A nanobody against an Mth938-like domain-containing protein

The target is an Mth938-like domain-containing protein from an unclassified Kangiella: MNSYDNSKIIINGVSYSEPIAINGEKIITNSAIPAIKDMSIKDLKSLGFSDYEVVLLGTGNTLEFPDWELVEEAQCLGTPLEIMNTGAACRTFAILAGEGRKVLAILQP

The starting nanobody, numbered sequentially rather than by an antibody scheme, is: QVQLQESGGGLVQAGGSLRLSCAASGRLSRNFIMAWFRQTPGKEREFVAAIYMRAGTTLYADSVKGRLTISRGNAKNTVSLQMNVLKPDDTAVYYCAALDYEGGGLPEYWGQGTQVTVSS

Predicted structure:
Amino acid sequence: MNSYDNSKIIINGVSYSEPIAINGEKIITNSAIPAIKDMSIKDLKSLGFSDYEVVLLGTGNTLEFPDWELVEEAQCLGTPLEIMNTGAACRTFAILAGEGRKVLAILQP
Amino acid sequence: QVQLQESGGGLVQAGGSLRLSCAASGRLSRNFIMAWFRQTPGKEREFVAAIYMRAGTTLYADSVKGRLTISRGNAKNTVSLQMNVLKPDDTAVYYCAALDYEGGGLPEYWGQGTQVTVSS
């Protein structure tokens, strides 16, 4: 069960205080996920984002707006970002993954 | 310097609809974001919806998804918030906000707010 509480991301009972990415199979802890303001398309590509049907970007406790270039480039490459706070991202991921959708969630604590 | 002008607030019965509008004037890049936030007394402002004005990408709070729709208006630098199936919990002052990307992250400019009241 995935949840978000007190700036910690909880995946199957394990607590993470650093950014992580998850898909329906595993936690991707290959660790170089930058802050929202510094995120670029190169960061998304390193996570294989274009292989997914849906990419959720959880921005932490409150909503942060990524740079327009990131949003536009992801859209142009056919995998638009769904941007929300991290708690919302965890809930949406659970729904989409439960439906069998190929989803990536990139989560800020 | 950017100015935001809201309109469309008012009183409506539960289950009803309202349409809010916001027009931005002043110097903005074509790449700015417009957003709606709301606030009830004693609470912090809460995100409702946003739209990347160039890309058309929209974002919604969970609590309003499926009921509220943000869209670009017919006039330049204008957005609207279509509010359907309104509930008493939607009662709040609704603020239009804007972020010109040079500021990054959080809204830089705020409107004066428009009251939405949903009676049971």

All structures and effects on binding described here are predictions and may be mistaken.

Trial 1 combines Y52V in the nanobody's CDR2 with Y101I in CDR3, and the calculation disfavors the pair. Tyr52 lies against target Pro66, Trp68, Val71 and Ile83 and hydrogen-bonds to the Pro66 backbone. Tyr101 meets target Asp67 and Trp68 and bonds to the Trp68 backbone. The aliphatic replacements offer neither rings nor hydroxyls, and no reliable binding mode emerges. Either mutation could be responsible.

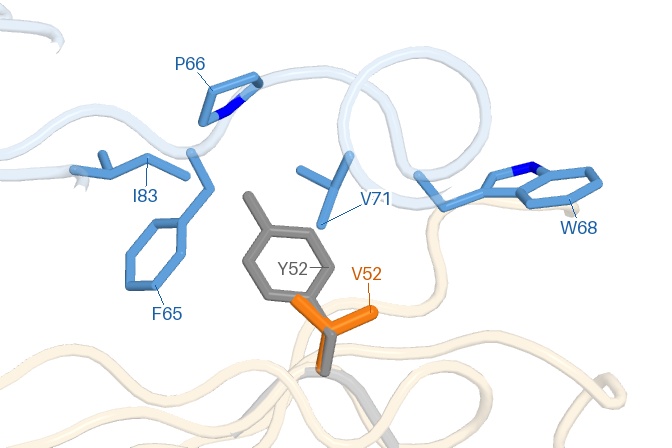
Y52V on the earlier pose, with the old side chain gray, the new one orange, and target Phe65, Pro66, Trp68, Val71 and Ile83 blue. Each close-up shows one of several predicted models, with close polar atoms joined by dashes; a bond that most other predictions lack is treated as absent in the text.

Trial 2, L59G in CDR2, is also disfavored. Leu59 rests on target Leu63 and Ile83, whereas the glycine variant cannot be placed with confidence. Removing the side chain probably leaves this hydrophobic patch uncovered.

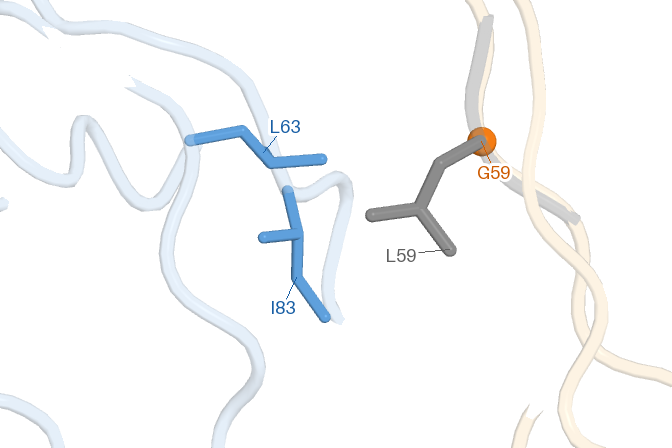
L59G on the earlier pose, beside target Leu63 and Ile83.

In trial 3, Y52N joins G105D in CDR3, and the calculation disfavors the result. Asparagine lacks the reach and broad face of Tyr52. Gly105 forms a backbone-to-backbone hydrogen bond with target Phe65, a close approach that may leave little room for a charged side chain. With no dependable model of this complex, both explanations remain tentative.

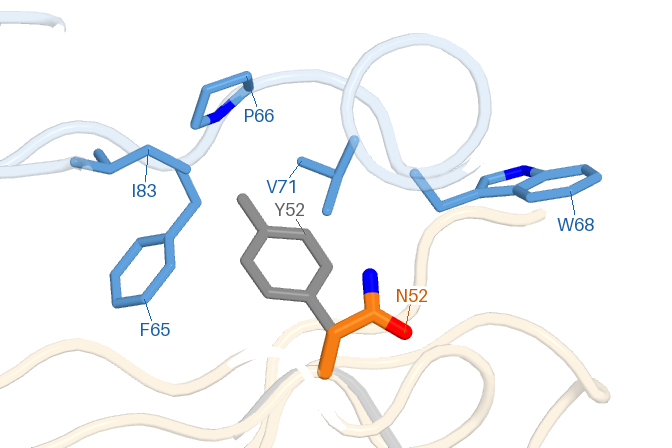
Y52N on the earlier pose, among target Phe65, Pro66, Trp68, Val71 and Ile83.

Trial 4 reverses a CDR2 charge with R54D and is disfavored. Arg54 lies along target Glu72 and forms a salt bridge with it. Aspartate would be expected to repel that glutamate, and the variant finds no convincing position on the target.

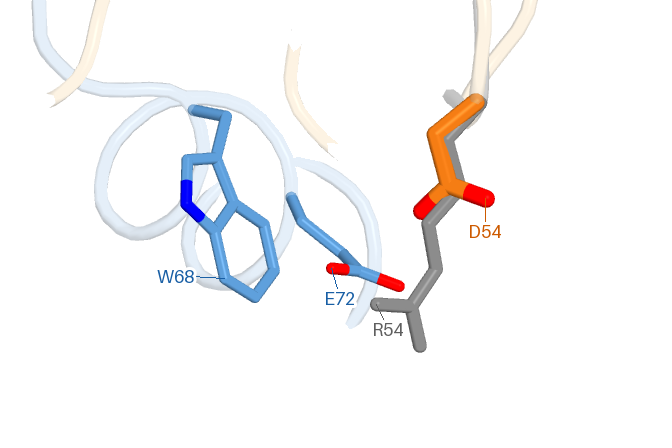
R54D on the earlier pose, near target Trp68 and Glu72.

Trial 5 makes N31G in CDR1, which the calculation favors, so it enters the working design. Asn31 touches target Trp68, while glycine keeps no persistent contact. A lost contact does not itself explain a gain; perhaps glycine eases crowding near the indole or lets the loop relax.

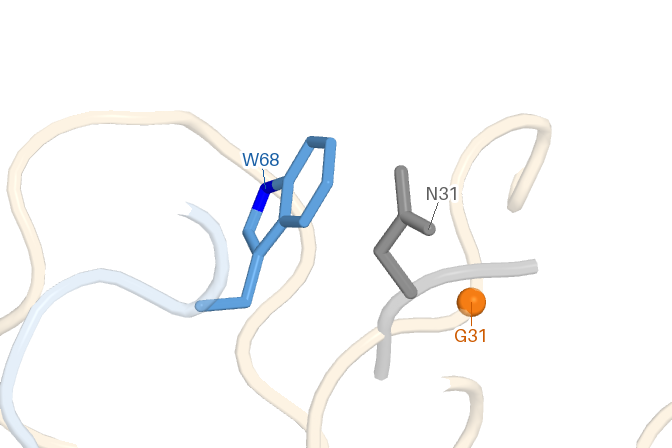
N31G beside target Trp68.

Y101F, in trial 6, is favored and carried forward. In the Gly31 design, Tyr101 no longer holds a stable contact, but phenylalanine settles against target Phe65, Asp67 and Trp68. Without a hydroxyl to satisfy, the ring is probably easier to bury there. The gain comes despite losses elsewhere in CDR3: the backbone hydrogen bonds from Gly103 to target Asp67 and from Gly105 to target Phe65, and the contact of Pro107 with that same Phe65.

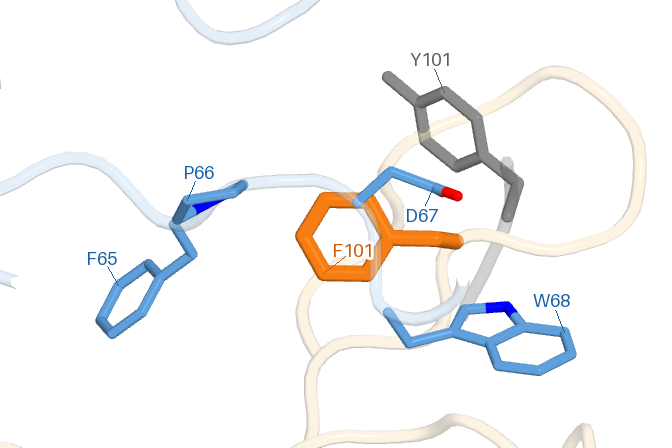
Y101F with target Phe65, Pro66, Asp67 and Trp68.

Trial 7 pairs A55S with L59P in CDR2 and is strongly disfavored. Beforehand, the Ala55 backbone hydrogen-bonds to target Gln75, and Leu59 spans target Leu63, Phe65 and Ile83. Afterward, no trustworthy pose is found. Proline is the likelier cause on chemical grounds, since it shortens the hydrophobic reach and constrains the backbone, but the trial does not separate the two mutations.

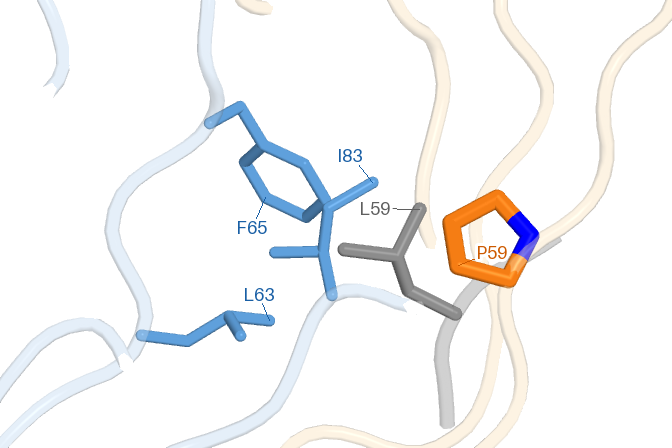
L59P with target Leu63, Phe65 and Ile83.

Trial 8 introduces G31N together with G56V in CDR2, a combination the calculation disfavors. Asn31 returns to target Trp68, and position 56 makes no lasting contact as either glycine or valine. The result agrees with trial 5, although valine may also strain the loop.

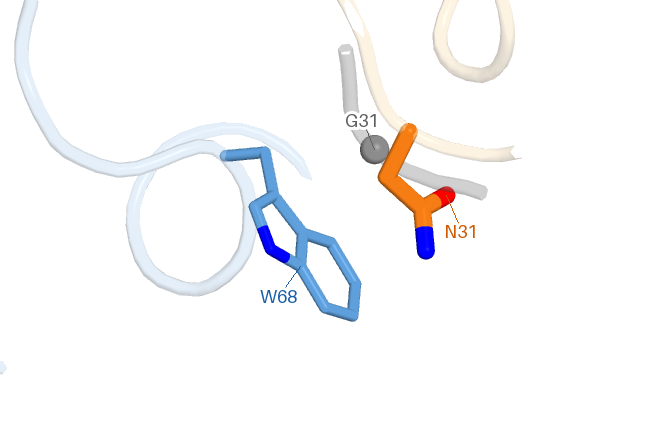
G31N next to target Trp68.

In trial 9, I33V in CDR1 and A55S are favored together, and both join the working design. The smaller Val33 retains isoleucine's contact with target Phe65. Position 55 exchanges its backbone hydrogen bond to target Gln75 for contact with Glu72. Meanwhile, Arg54 reaches target Trp68, and Gly105 recovers its bond to target Phe65. The loops may be seating more closely, but neither mutation can be credited alone.

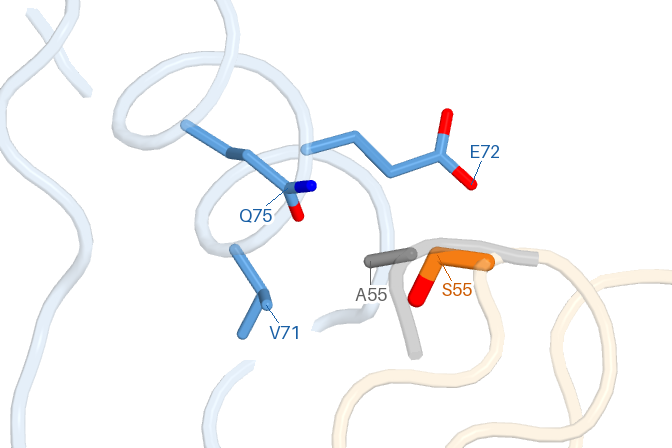
A55S near target Val71, Glu72 and Gln75.

Trial 10 restores the hydroxyl with F101Y, and the calculation disfavors it. Phe101 by now lies along target Phe65, Pro66, Asp67 and Trp68, and tyrosine holds none of these steadily. Nanobody Tyr52 also loses touch with target Phe65, though Gly103 regains its bond to target Asp67. This mirrors trial 6 and suggests that the site prefers a nonpolar ring.

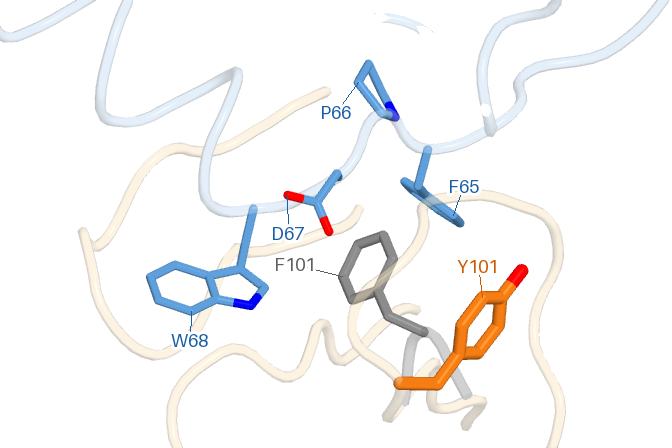
F101Y alongside target Phe65, Pro66, Asp67 and Trp68.

Trial 11 repeats L59G in the current working design, where it is strongly disfavored. Without leucine to cover target Leu63, Phe65 and Ile83, the nanobody again has no credible placement. The mutations adopted since trial 2 apparently cannot substitute for this packing.

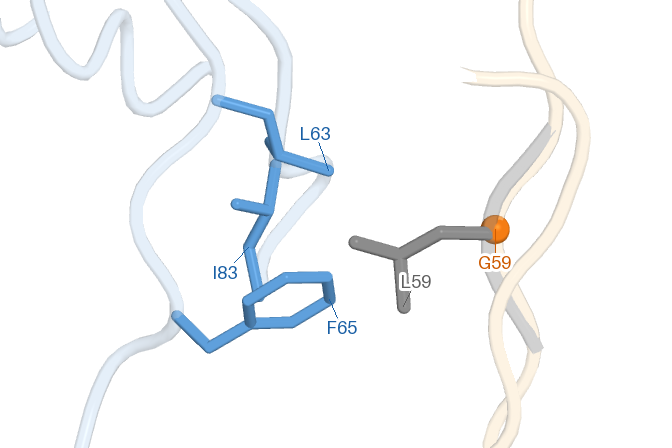
L59G on the earlier pose, facing target Leu63, Phe65 and Ile83.

Trial 12 combines G31N with L59V, and the calculation strongly disfavors them. Asn31 presses on target Trp68, which glycine only grazes. Val59 keeps target Ile83 but loses Leu63 and Phe65, suggesting that length matters here as well as hydrophobicity. Both mutations may contribute.

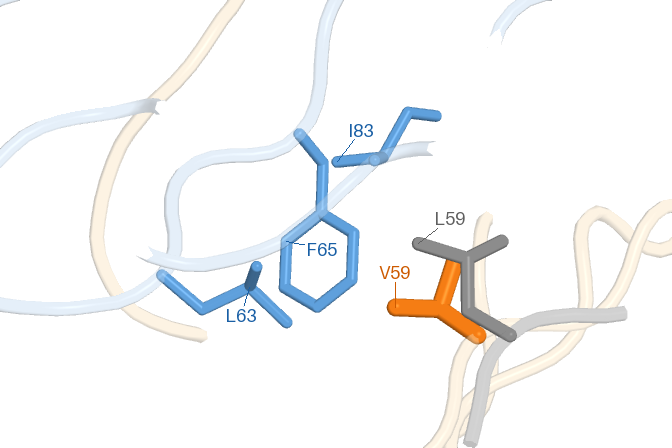
L59V with target Leu63, Phe65 and Ile83.

F101M, in trial 13, is disfavored. Where the phenyl ring covers the target from Phe65 to Trp68, methionine merely brushes Trp68. A flexible nonpolar chain seems a poor replacement for a flat aromatic face.

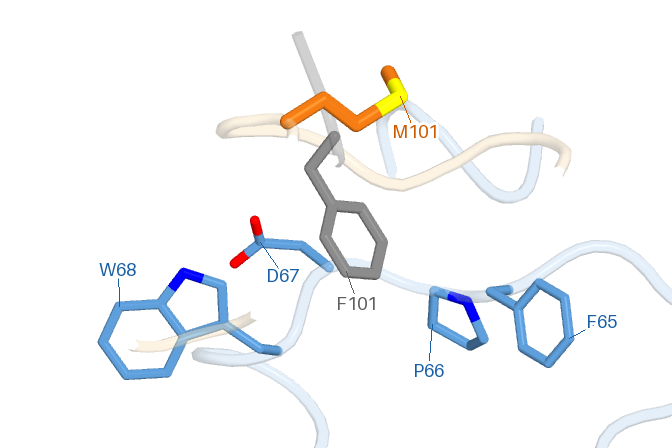
F101M beside target Phe65, Pro66, Asp67 and Trp68.

Trial 14 makes the reversions G31N and F101Y together and is strongly disfavored. Asn31 again leans on target Trp68, while Tyr101 only skims target Asp67 and Trp68. Nanobody Ala35 gains contact with target Phe65, and the Gly103 backbone bonds to target Asp67, evidently without compensating. The large penalty is consistent with two unfavorable changes adding up.

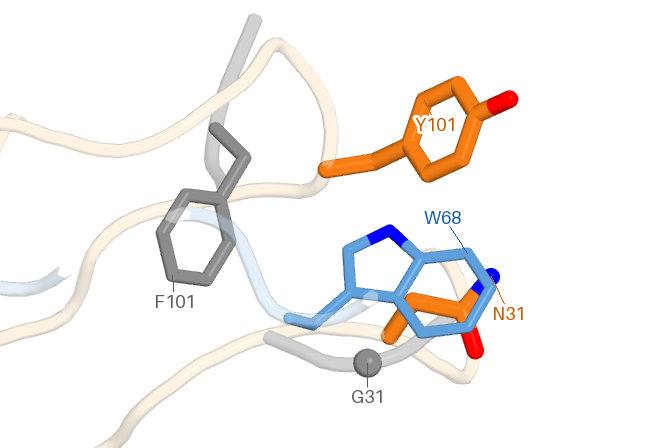
F101Y and G31N near target Trp68, with the old nanobody laid onto the new pose.

In trial 15, T57I in CDR2 accompanies G105D, and the pair is heavily disfavored. Thr57 touches target Val71 and hydrogen-bonds to Gln75, a dual role that isoleucine's side chain cannot fill. Aspartate may again disturb the backbone bond from position 105 to target Phe65. The modelled complex is too uncertain to show which matters more.

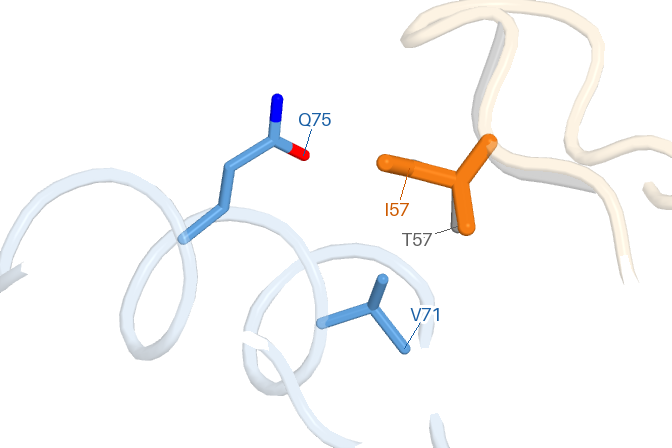
T57I on the earlier pose, with target Val71 and Gln75.

Trial 16 tests Y52R alone, and the calculation strongly disfavors it. Tyr52 fits among target Phe65, Trp68 and Val71 while bonding to the Pro66 backbone. Arginine keeps only Trp68 and forms a salt bridge with target Glu72, and the nanobody shifts. Its Val33 moves from target Phe65 to Trp68, Ser55 and Thr57 engage target Glu72, and Arg54 loses its packing against target Trp68 and Glu72. The new charge pair appears to draw the nanobody out of a better fit.

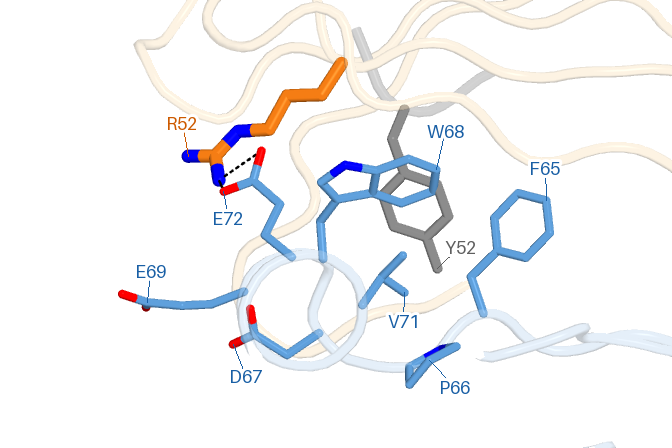
Y52R among target Phe65, Pro66, Asp67, Trp68, Glu69, Val71 and Glu72.

Trial 17 changes CDR3 with D100Q and L106I, which are favored and kept. Position 100 has no stable target contact before or after. Leu106 grazes target Leu63 and Glu64, isoleucine makes no regular contact, and Ser55 loses touch with target Glu72. These contacts do not explain the gain. Removing a negative charge near an acidic surface might help, but the mutations are not tested separately.

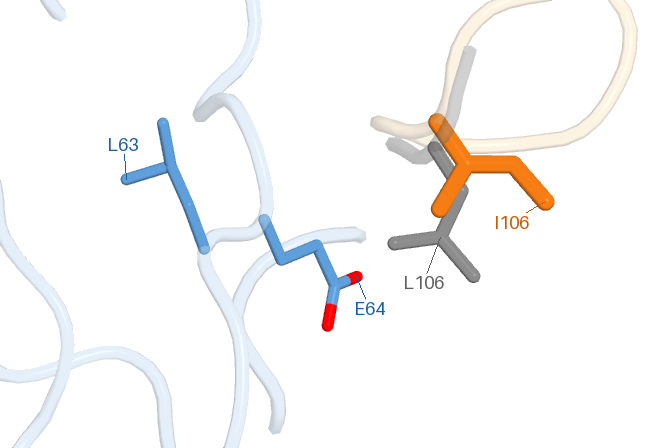
L106I near target Leu63 and Glu64.

The best design overall carries N31G, I33V, A55S, D100Q, Y101F and L106I. The calculation strongly favors it over the start, with moderate confidence in its predicted interface. Its sequence is: QVQLQESGGGLVQAGGSLRLSCAASGRLSRGFVMAWFRQTPGKEREFVAAIYMRSGTTLYADSVKGRLTISRGNAKNTVSLQMNVLKPDDTAVYYCAALQFEGGGIPEYWGQGTQVTVSS

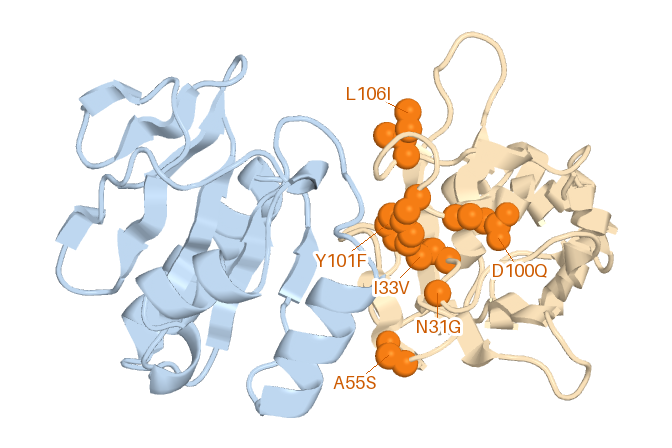
The final complex, with the target pale blue, the nanobody pale orange and the side chains that differ from the start as orange spheres.

The predictions favor a binder that surrounds the target's loop residue Phe65 with nonpolar surface, supplied here by Val33, Phe47, Ala50, Tyr52, Leu59, Leu99 and Phe101. Shape and polarity both appear to count. Binder position 59 suits a leucine, long enough to span target Leu63, Phe65 and Ile83. Position 52 suits a tyrosine, which both packs and hydrogen-bonds to the target's Pro66 backbone, whereas position 101 suits a ring without a hydroxyl. At position 31, beside target Trp68, glycine is preferred to asparagine.

Around this core, the favored design keeps salt bridges from Arg54 to target Glu72 and from framework Asp62 to target Arg91, although the latter is never varied. It also keeps hydrogen bonds from Thr57 to target Gln75 and from the Gly105 backbone to that of target Phe65. The predictions argue against shortening Leu59, removing the ring at binder position 52 or 101, and placing an acid at 54. Aspartate at 105 and isoleucine at 57 are also suspect, though they appear only in paired mutations.